Q: An arginine on a helix sits amid the binding site of this target, a general stress protein from Chitinophagaceae.

The target's sequence is MNSWKRVEEIEDFYTLLENSATKPQIIFKDSTTCGISAHAKHRLKEGYGQLEGKVDFNYLDLLSFRPISNLIAKELKVTHQSPQIIVLKDKQVVYTSSHHAIDPAVIARHLS

The starting nanobody's sequence is EVQLVESGGGVVQPGGSLRLSCAASGFTDNNYFMYWYRQAAGIERELIASISPRGVALYVDSVKGRFTISRDNSENTMYLQMNSLRAEDTGLYYCAAEKNYDAAGEPSEYYWGQGTLVTVSS

The two are predicted to dock like this:
Amino acid sequence: MNSWKRVEEIEDFYTLLENSATKPQIIFKDSTTCGISAHAKHRLKEGYGQLEGKVDFNYLDLLSFRPISNLIAKELKVTHQSPQIIVLKDKQVVYTSSHHAIDPAVIARHLS
Amino acid sequence: EVQLVESGGGVVQPGGSLRLSCAASGFTDNNYFMYWYRQAAGIERELIASISPRGVALYVDSVKGRFTISRDNSENTMYLQMNSLRAEDTGLYYCAAEKNYDAAGEPSEYYWGQGTLVTVSS
């Protein structure tokens, strides 16, 4: 079972952005009291086998670290959604989805 | 109807300390993020610290270890303890609050104070 790297400092975002130059990065924005986020998180965990080894997972708790979420939206020019995934390759956004559209099989297709 | 009022700014020597306060009114609960922003002359406002409704603090590198953000939810007041002040800390310090950050699909609401001036000079 993998563990998601937590994004809890501004520097964690810039680090994952740099890391996207060598391996795709997923940012998952989670609202921990929201049922929609809980279902999206469950789907990502159930589909981990499709993504394992192909991408690094980065977890952002929106209820604790809202300023980092705001920074991400500003720097990547991706309108904030909750929940949301953002897929990065070579410091570029290659795919985003939100709410019920968050689907590990769809994400896997953008990694190839 | 939401109001944020900063206080505690002033003139201080390098190495000195100040404590800023931000009193919030008009909120119906404590479920809002609070922020301190700083604006030096001719520069855009920059975030320097934040505190979540449950007290989780975040700082930018330039103030980490010198500034401490805190909040008292029973008084709807946020504080910024500023120690080891430097000339580059001079600026207008704004309190801000963000509501509705946890609602799926709803836009965030931002509120701003008028600012309190901090001058660090010899």
């Amino acid at each position: 079972m993998n563990s998601w790297k937590r994004v809890e400092e501004i520097e964690d975002f810039y680090t994952l952005l740099e890391n996207s130059a060598t391996k795709p990065q997923i940012i998952f924005k989670d609202s921990t009291t929201c049922g929609i986020s809980a279902h999206a998180k469950h789907r990502l965990k159930e589909g981990y086998g499709q993504l394992e080894g192909k991408v690094d997972f980065n977890y952002l708790d929106l209820l604790s670290f809202r300023p980092i979420s705001n920074l991400i939206a500003k720097e990547l020019k991706v309108t904030h959604q909750s929940p949301q995934i953002i897929v990065l390759k070579d410091k570029q956004v290659v795919y985003t989805s939100s709410h019920h559209a968050i689907d590990p099989a769809v994400i896997a297709r953008h990694l190839s | 109807e939401v109001q944020l009022v900063e206080s505690g700014g002033g003139v201080v020597q390098p190495g000195g300390s100040l404590r800023l306060s931000c009193a919030a009114s008009g909120f119906t609960d404590n479920n809002y993020f609070m922020y301190w922003y700083r604006q030096a002359a001719g520069i855009e406002r920059e975030l320097i610290a934040s505190i979540s409704p449950r007290g989780v603090a975040l700082y930018v590198d330039s103030v980490k270890g010198r500034f401490t953000i805190s909040r008292d939810n029973s008084e709807n007041t946020m504080y910024l303890q500023m120690n080891s002040l430097r000339a580059e800390d001079t600026g207008l310090y704004y309190c801000a609050a963000e509501k509705n950050y946890d609602a799926a699909g709803e836009p965030s609401e931002y509120y701003w104070g008028q600012g309190t001036l901090v001058t660090v000079s010899s």

How do they meet?

A: All structures and binding outcomes here come from computation, not measurement. Numbering runs sequentially along each chain, without an antibody scheme. That arginine, the target's Arg66, forms a salt bridge with binder Glu98 and hydrogen bonds with Tyr101 and Ser108, all in the CDR3 loop. The binder's CDR1 and CDR2 loops cover the target from Leu63 to Ile68. Each candidate mutates the template, meaning the best binder so far.

Q: Quick check on A57T: predicted gain, loss, or wash?

A: Gain. In CDR2, Ala57 has no steady target contact, while threonine just grazes the target's Phe65. Binder Tyr110 also loses its hydrogen bond to target Asn70, so the contacts hardly explain the improvement. A57T joins the template.

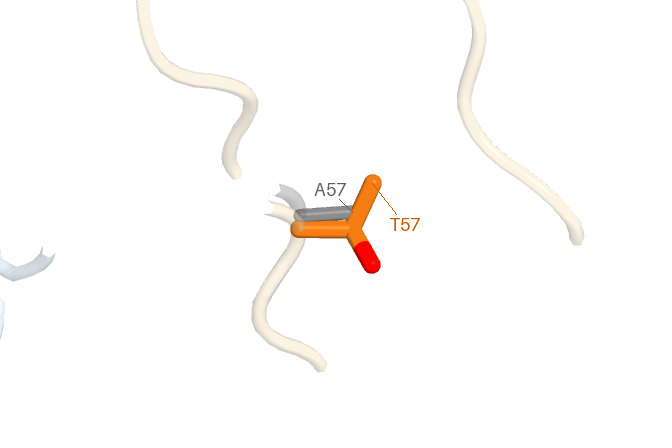
A57T, with no target residue near enough to draw; close-ups show old side chains in gray, new ones in orange and target residues in blue. Here and below, any dashes link polar atoms that lie close in one sampled model; the description keeps to bonds found in a majority of the models.

Q: What's the predicted effect of D102V on binding?

A: Strongly negative. Binder Asp102 hydrogen-bonds to the target's Ser31, and with valine no reliable binding arrangement emerges. A branched, nonpolar side chain may suit this polar spot poorly. The template keeps aspartate.

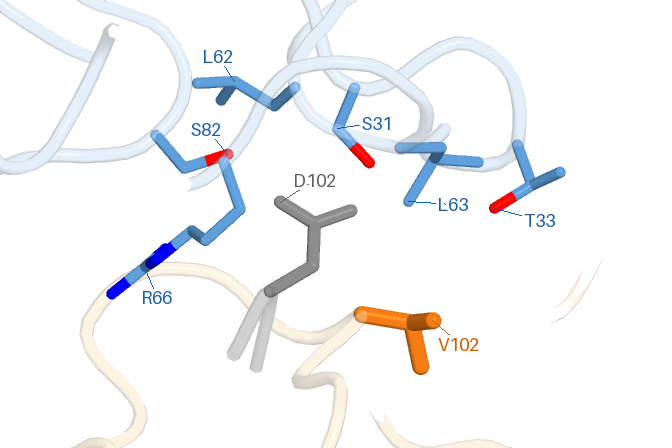
D102V laid onto the template's pose, near target Ser31, Thr33 and Ser82.

Q: Could V56Y change the binder's modelled grip?

A: Yes, it loosens greatly. Binder Val56 rests against the target's Ser64 and Phe65, whereas the tyrosine candidate cannot be placed with confidence. The ring is perhaps too large for a spot that compact valine fits. Valine stays.

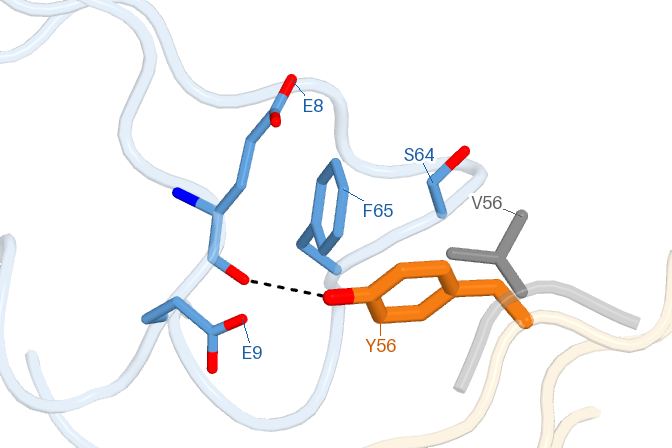
V56Y beside target Glu8, Glu9, Ser64 and Phe65.

Q: Rate S52L by the predictions: helps, hurts, or neutral?

A: Hurts badly. Binder Ser52 only brushes the target's Leu63 and Ser64, yet leucine leaves the complex uncertain. A light contact need not mean spare room, and leucine probably crowds this loop. Serine remains.

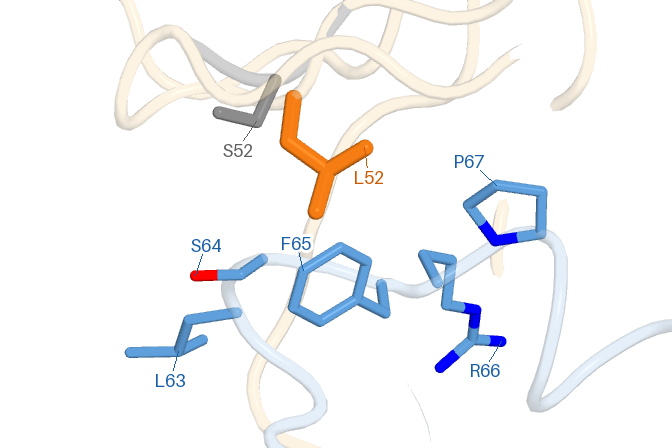
S52L overlaid on the template's pose, with target Leu63 through Pro67.

Q: Is F33Y a computed gain, loss, or wash?

A: A large loss. Phe33 in CDR1 nestles against the target's Leu63, Ser64, Arg66 and Pro67. Tyrosine adds only a hydroxyl but yields no dependable pose, suggesting a snug site with no space or partner for that group. The template is unchanged.

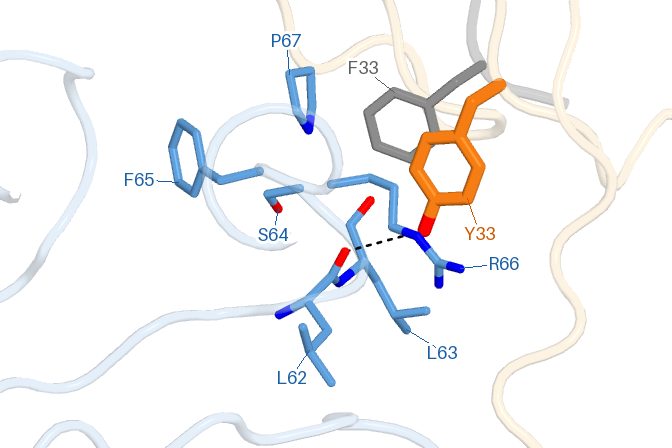
F33Y against the target stretch from Leu62 to Pro67.

Q: In brief, how is S108D expected to affect binding?

A: Very negatively. Binder Ser108 hydrogen-bonds to the target's Arg66. Aspartate might seem a natural partner for arginine, but no convincing complex forms. The contacts don't say why, though a second acid near binder Glu98 could be unfavorable. Serine is kept.

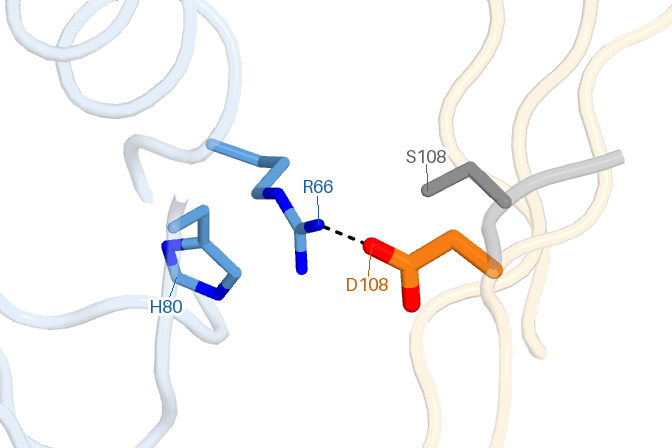
S108D with target Arg66 and His80.

Q: Could Y35L alter the predicted hold on the target?

A: Yes, it weakens sharply. Binder Tyr35 lies against the target's Pro67, and with leucine the binder's placement becomes doubtful. Aromatic rings pair well with proline, an interaction leucine presumably cannot replace. Tyrosine stays.

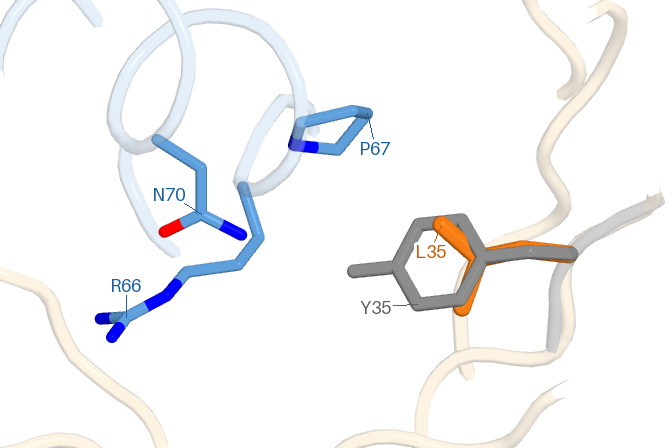
Y35L laid onto the template's pose, near target Arg66, Pro67 and Asn70.

Q: Rate T57G + Y101S as modelled: helps, hurts, or neutral?

A: Hurts greatly. In the template, Thr57 grazes target Phe65, while Tyr101 leans on target Leu63 and Arg66, with a backbone hydrogen bond to the latter. The candidate has no trustworthy pose. A looser CDR2 or the missing ring could be responsible, and neither mutation is kept.

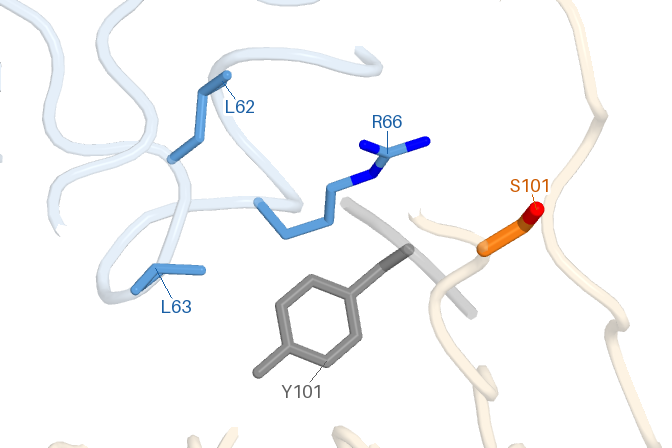
Y101S overlaid on the template's pose, with target Leu62, Leu63 and Arg66.

Q: Quick check on F33I + Y101E: predicted gain, loss, or wash?

A: A heavy loss. Both original rings contact the target's Leu63 and Arg66, and without them the binding geometry is unresolved. Lost aromatic packing is a plausible cause, but the blame cannot be divided. The template stands.

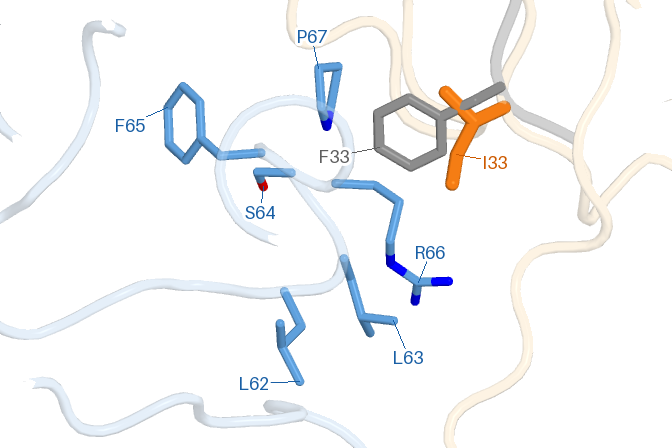
F33I beside target Leu63, Ser64, Arg66 and Pro67.

Q: What's the computed effect of Y101D + D102G on binding?

A: About neutral, so the template stays. Binder Asp101 keeps none of tyrosine's steady contacts, and Gly102 trades the hydrogen bond to target Ser31 for a faint touch on target Ser82. Neither original side chain is therefore indispensable. Glycine may let the loop adjust where valine cannot, though the pairing leaves that open.

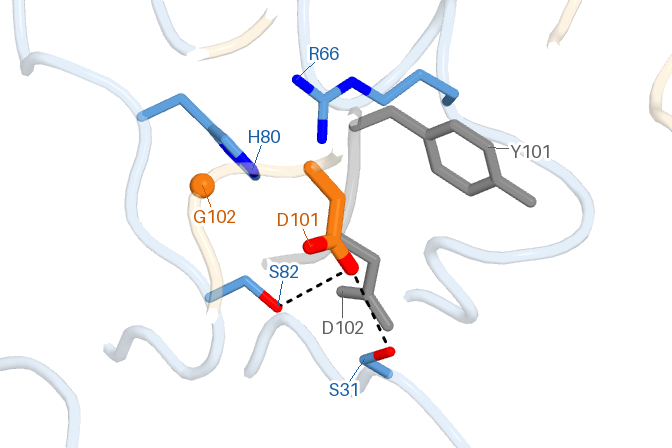
Y101D + D102G, with the old binder laid onto the new pose, near target Ser31, Arg66, His80 and Ser82.

Q: Could N100L change the expected grip?

A: Yes, it tightens. Binder Asn100 has no steady contact, and leucine only skims the target's Leu63 and Arg66. Further along CDR3, however, Ala103 and Gly105 gain backbone hydrogen bonds to target Thr33 and Arg66 respectively, and binder Glu106 gains a hydrogen bond to target His80. Leucine may work indirectly by settling the loop. N100L enters the template.

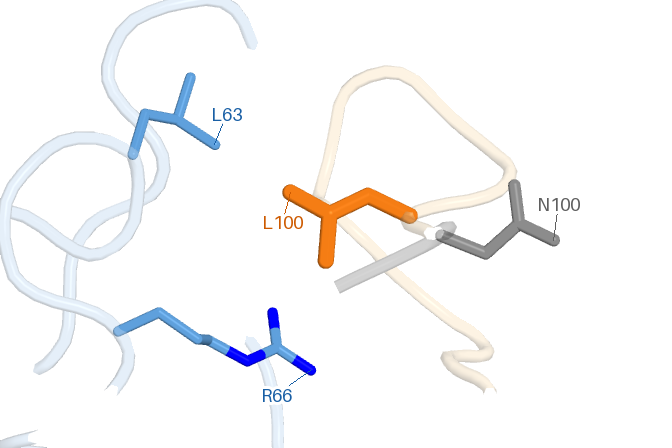
N100L with target Leu63 and Arg66.

Q: How does A104K rate in the predictions?

A: It hurts severely. Binder Ala104 tucks against the target's Cys34 and makes a backbone hydrogen bond to its Ser82. Lysine gives no credible pose, probably because a long, charged side chain cannot fit so close to the target. Alanine remains.

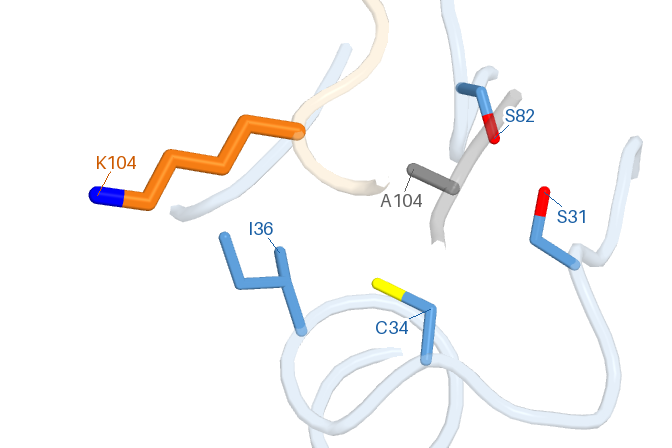
A104K laid onto the template's pose, among target Ser31, Cys34, Ile36 and Ser82.

Q: Is S50M a modelled gain, loss, or wash?

A: A large loss. Ser50 in CDR2 sits against the target's Pro67, and methionine leaves the docking uncertain. Its nonpolar character could suit proline, but its length likely exceeds the space. Serine stays.

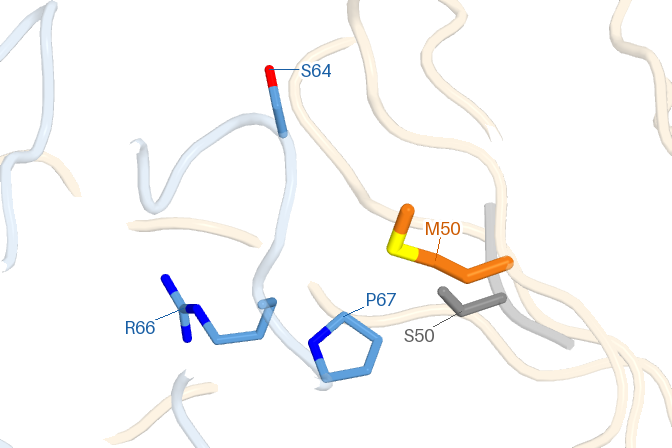
S50M near target Ser64, Arg66 and Pro67.

Q: What's the predicted effect of S50N?

A: Strongly negative, and it is not adopted. Serine's contact with target Pro67 again gives way to an unreliable complex. Since polar asparagine and nonpolar methionine both fail, size seems the likelier constraint.

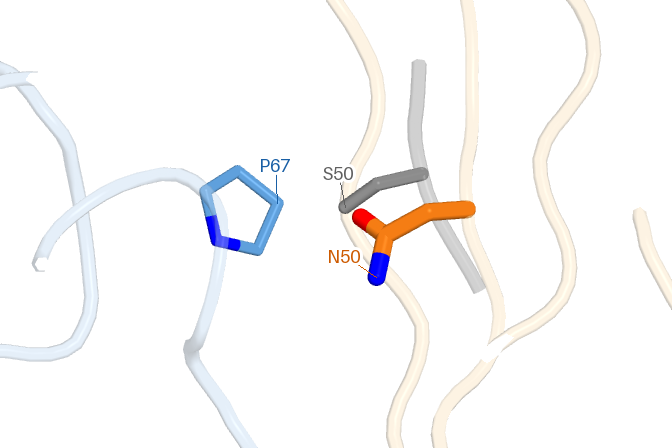
S50N beside target Pro67.

Q: Could F33Q + A104L shift the computed grip?

A: Yes, it loosens drastically, with no well-defined pose. Glutamine removes the ring lying on the target's Leu63 to Pro67 stretch, while leucine adds bulk where alanine meets target Cys34. Either might suffice, and neither is carried forward.

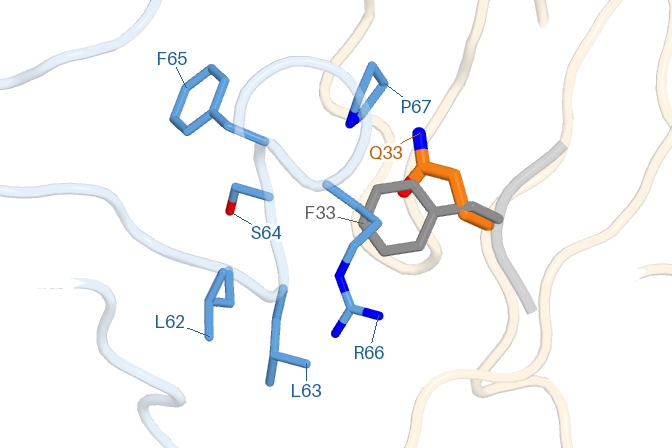
F33Q with target Leu62 through Pro67.

Q: Rate V56H as predicted: helps, hurts, or neutral?

A: Hurts greatly. Valine covers the target's Ser64 and Phe65, but histidine merely brushes Ser64. Binder Ser52 also loses its packing on that serine, and binder Ser108 its hydrogen bond to target Arg66. As with tyrosine, a ring appears to fit poorly, so valine stays.

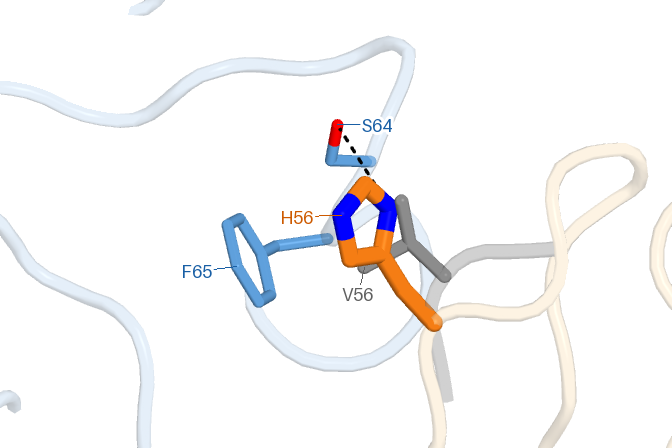
V56H next to target Ser64 and Phe65.

Q: Quick check on P107Y + Y110W: expected gain, loss, or wash?

A: Gain. Before and after, binder position 107 lacks steady contact and position 110 only grazes target Asn70. Elsewhere, binder Gly105 gains a backbone hydrogen bond to target His80, binder Glu106 bonds to target His99, and binder Asp61 no longer sits near the like-charged target Glu11. Binder Ser52 and Ala103 lose their respective packing on target Ser64 and bond to target Thr33. CDR3 may be reseating, though neither mutation can claim the credit alone. Both join the template.

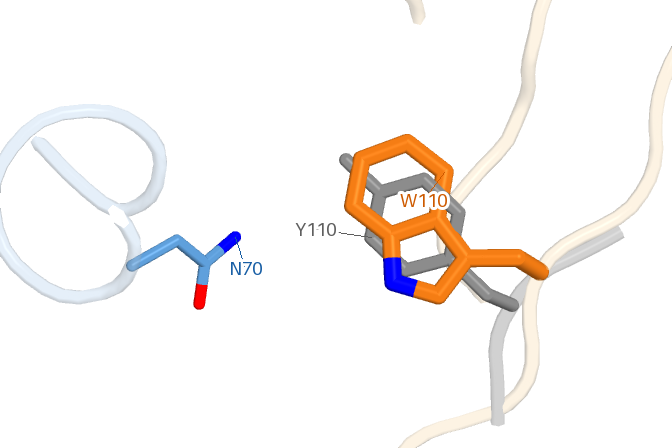
Y110W with target Asn70.

Q: What's the modelled effect of A103P on binding?

A: Roughly neutral. Alanine and proline both lightly touch the target's Ser31, Thr33 and Leu63. The loop apparently tolerates proline's rigidity without profiting, so the template keeps alanine.

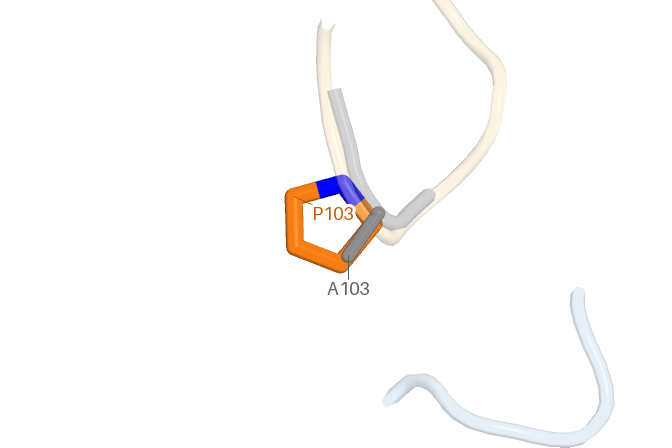
A103P, with no target residue close enough to draw.

Q: Which design comes out best overall?

A: The one carrying A57T + N100L + P107Y + Y110W, predicted to be far better than the start, with a confidently modelled interface.

Its sequence is EVQLVESGGGVVQPGGSLRLSCAASGFTDNNYFMYWYRQAAGIERELIASISPRGVTLYVDSVKGRFTISRDNSENTMYLQMNSLRAEDTGLYYCAAEKLYDAAGEYSEWYWGQGTLVTVSS

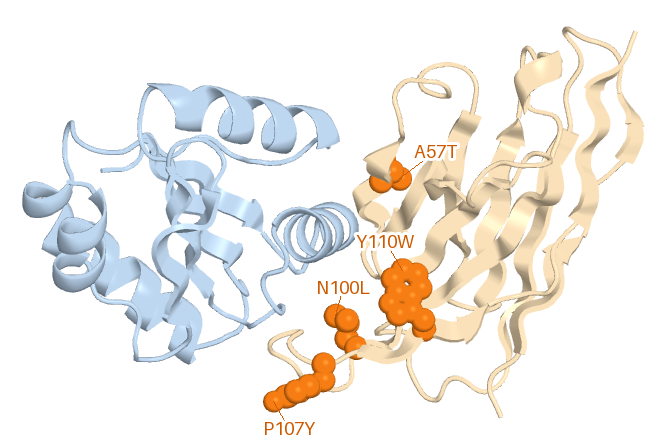
The whole final complex, with the target pale blue, the binder pale orange and side chains that differ from the start as orange spheres.

Q: So what does this target want from a binder?

A: The predictions favor a close fit around the target's Leu63 to Ile68, supplied by aromatic Phe33 and Tyr35, compact Val56 and nonpolar Leu58. Charges pair up too: binder Glu98 with target Arg66, and binder Lys64 with target Glu9. In CDR3, small Ala104 and Gly105 offer backbone hydrogen bonds to the target's Ser31, Ser82, Arg66 and His80, while binder Glu106 reaches target Gln81 and His99.

They disfavor extra bulk at binder positions 50, 52, 56 and 104, a hydroxyl on the ring at 33, leucine at 35, valine at 102 and aspartate at 108. What they reward is keeping the close-packed core and varying positions with little direct contact, as with Thr57, Leu100 and the Tyr107 and Trp110 pair.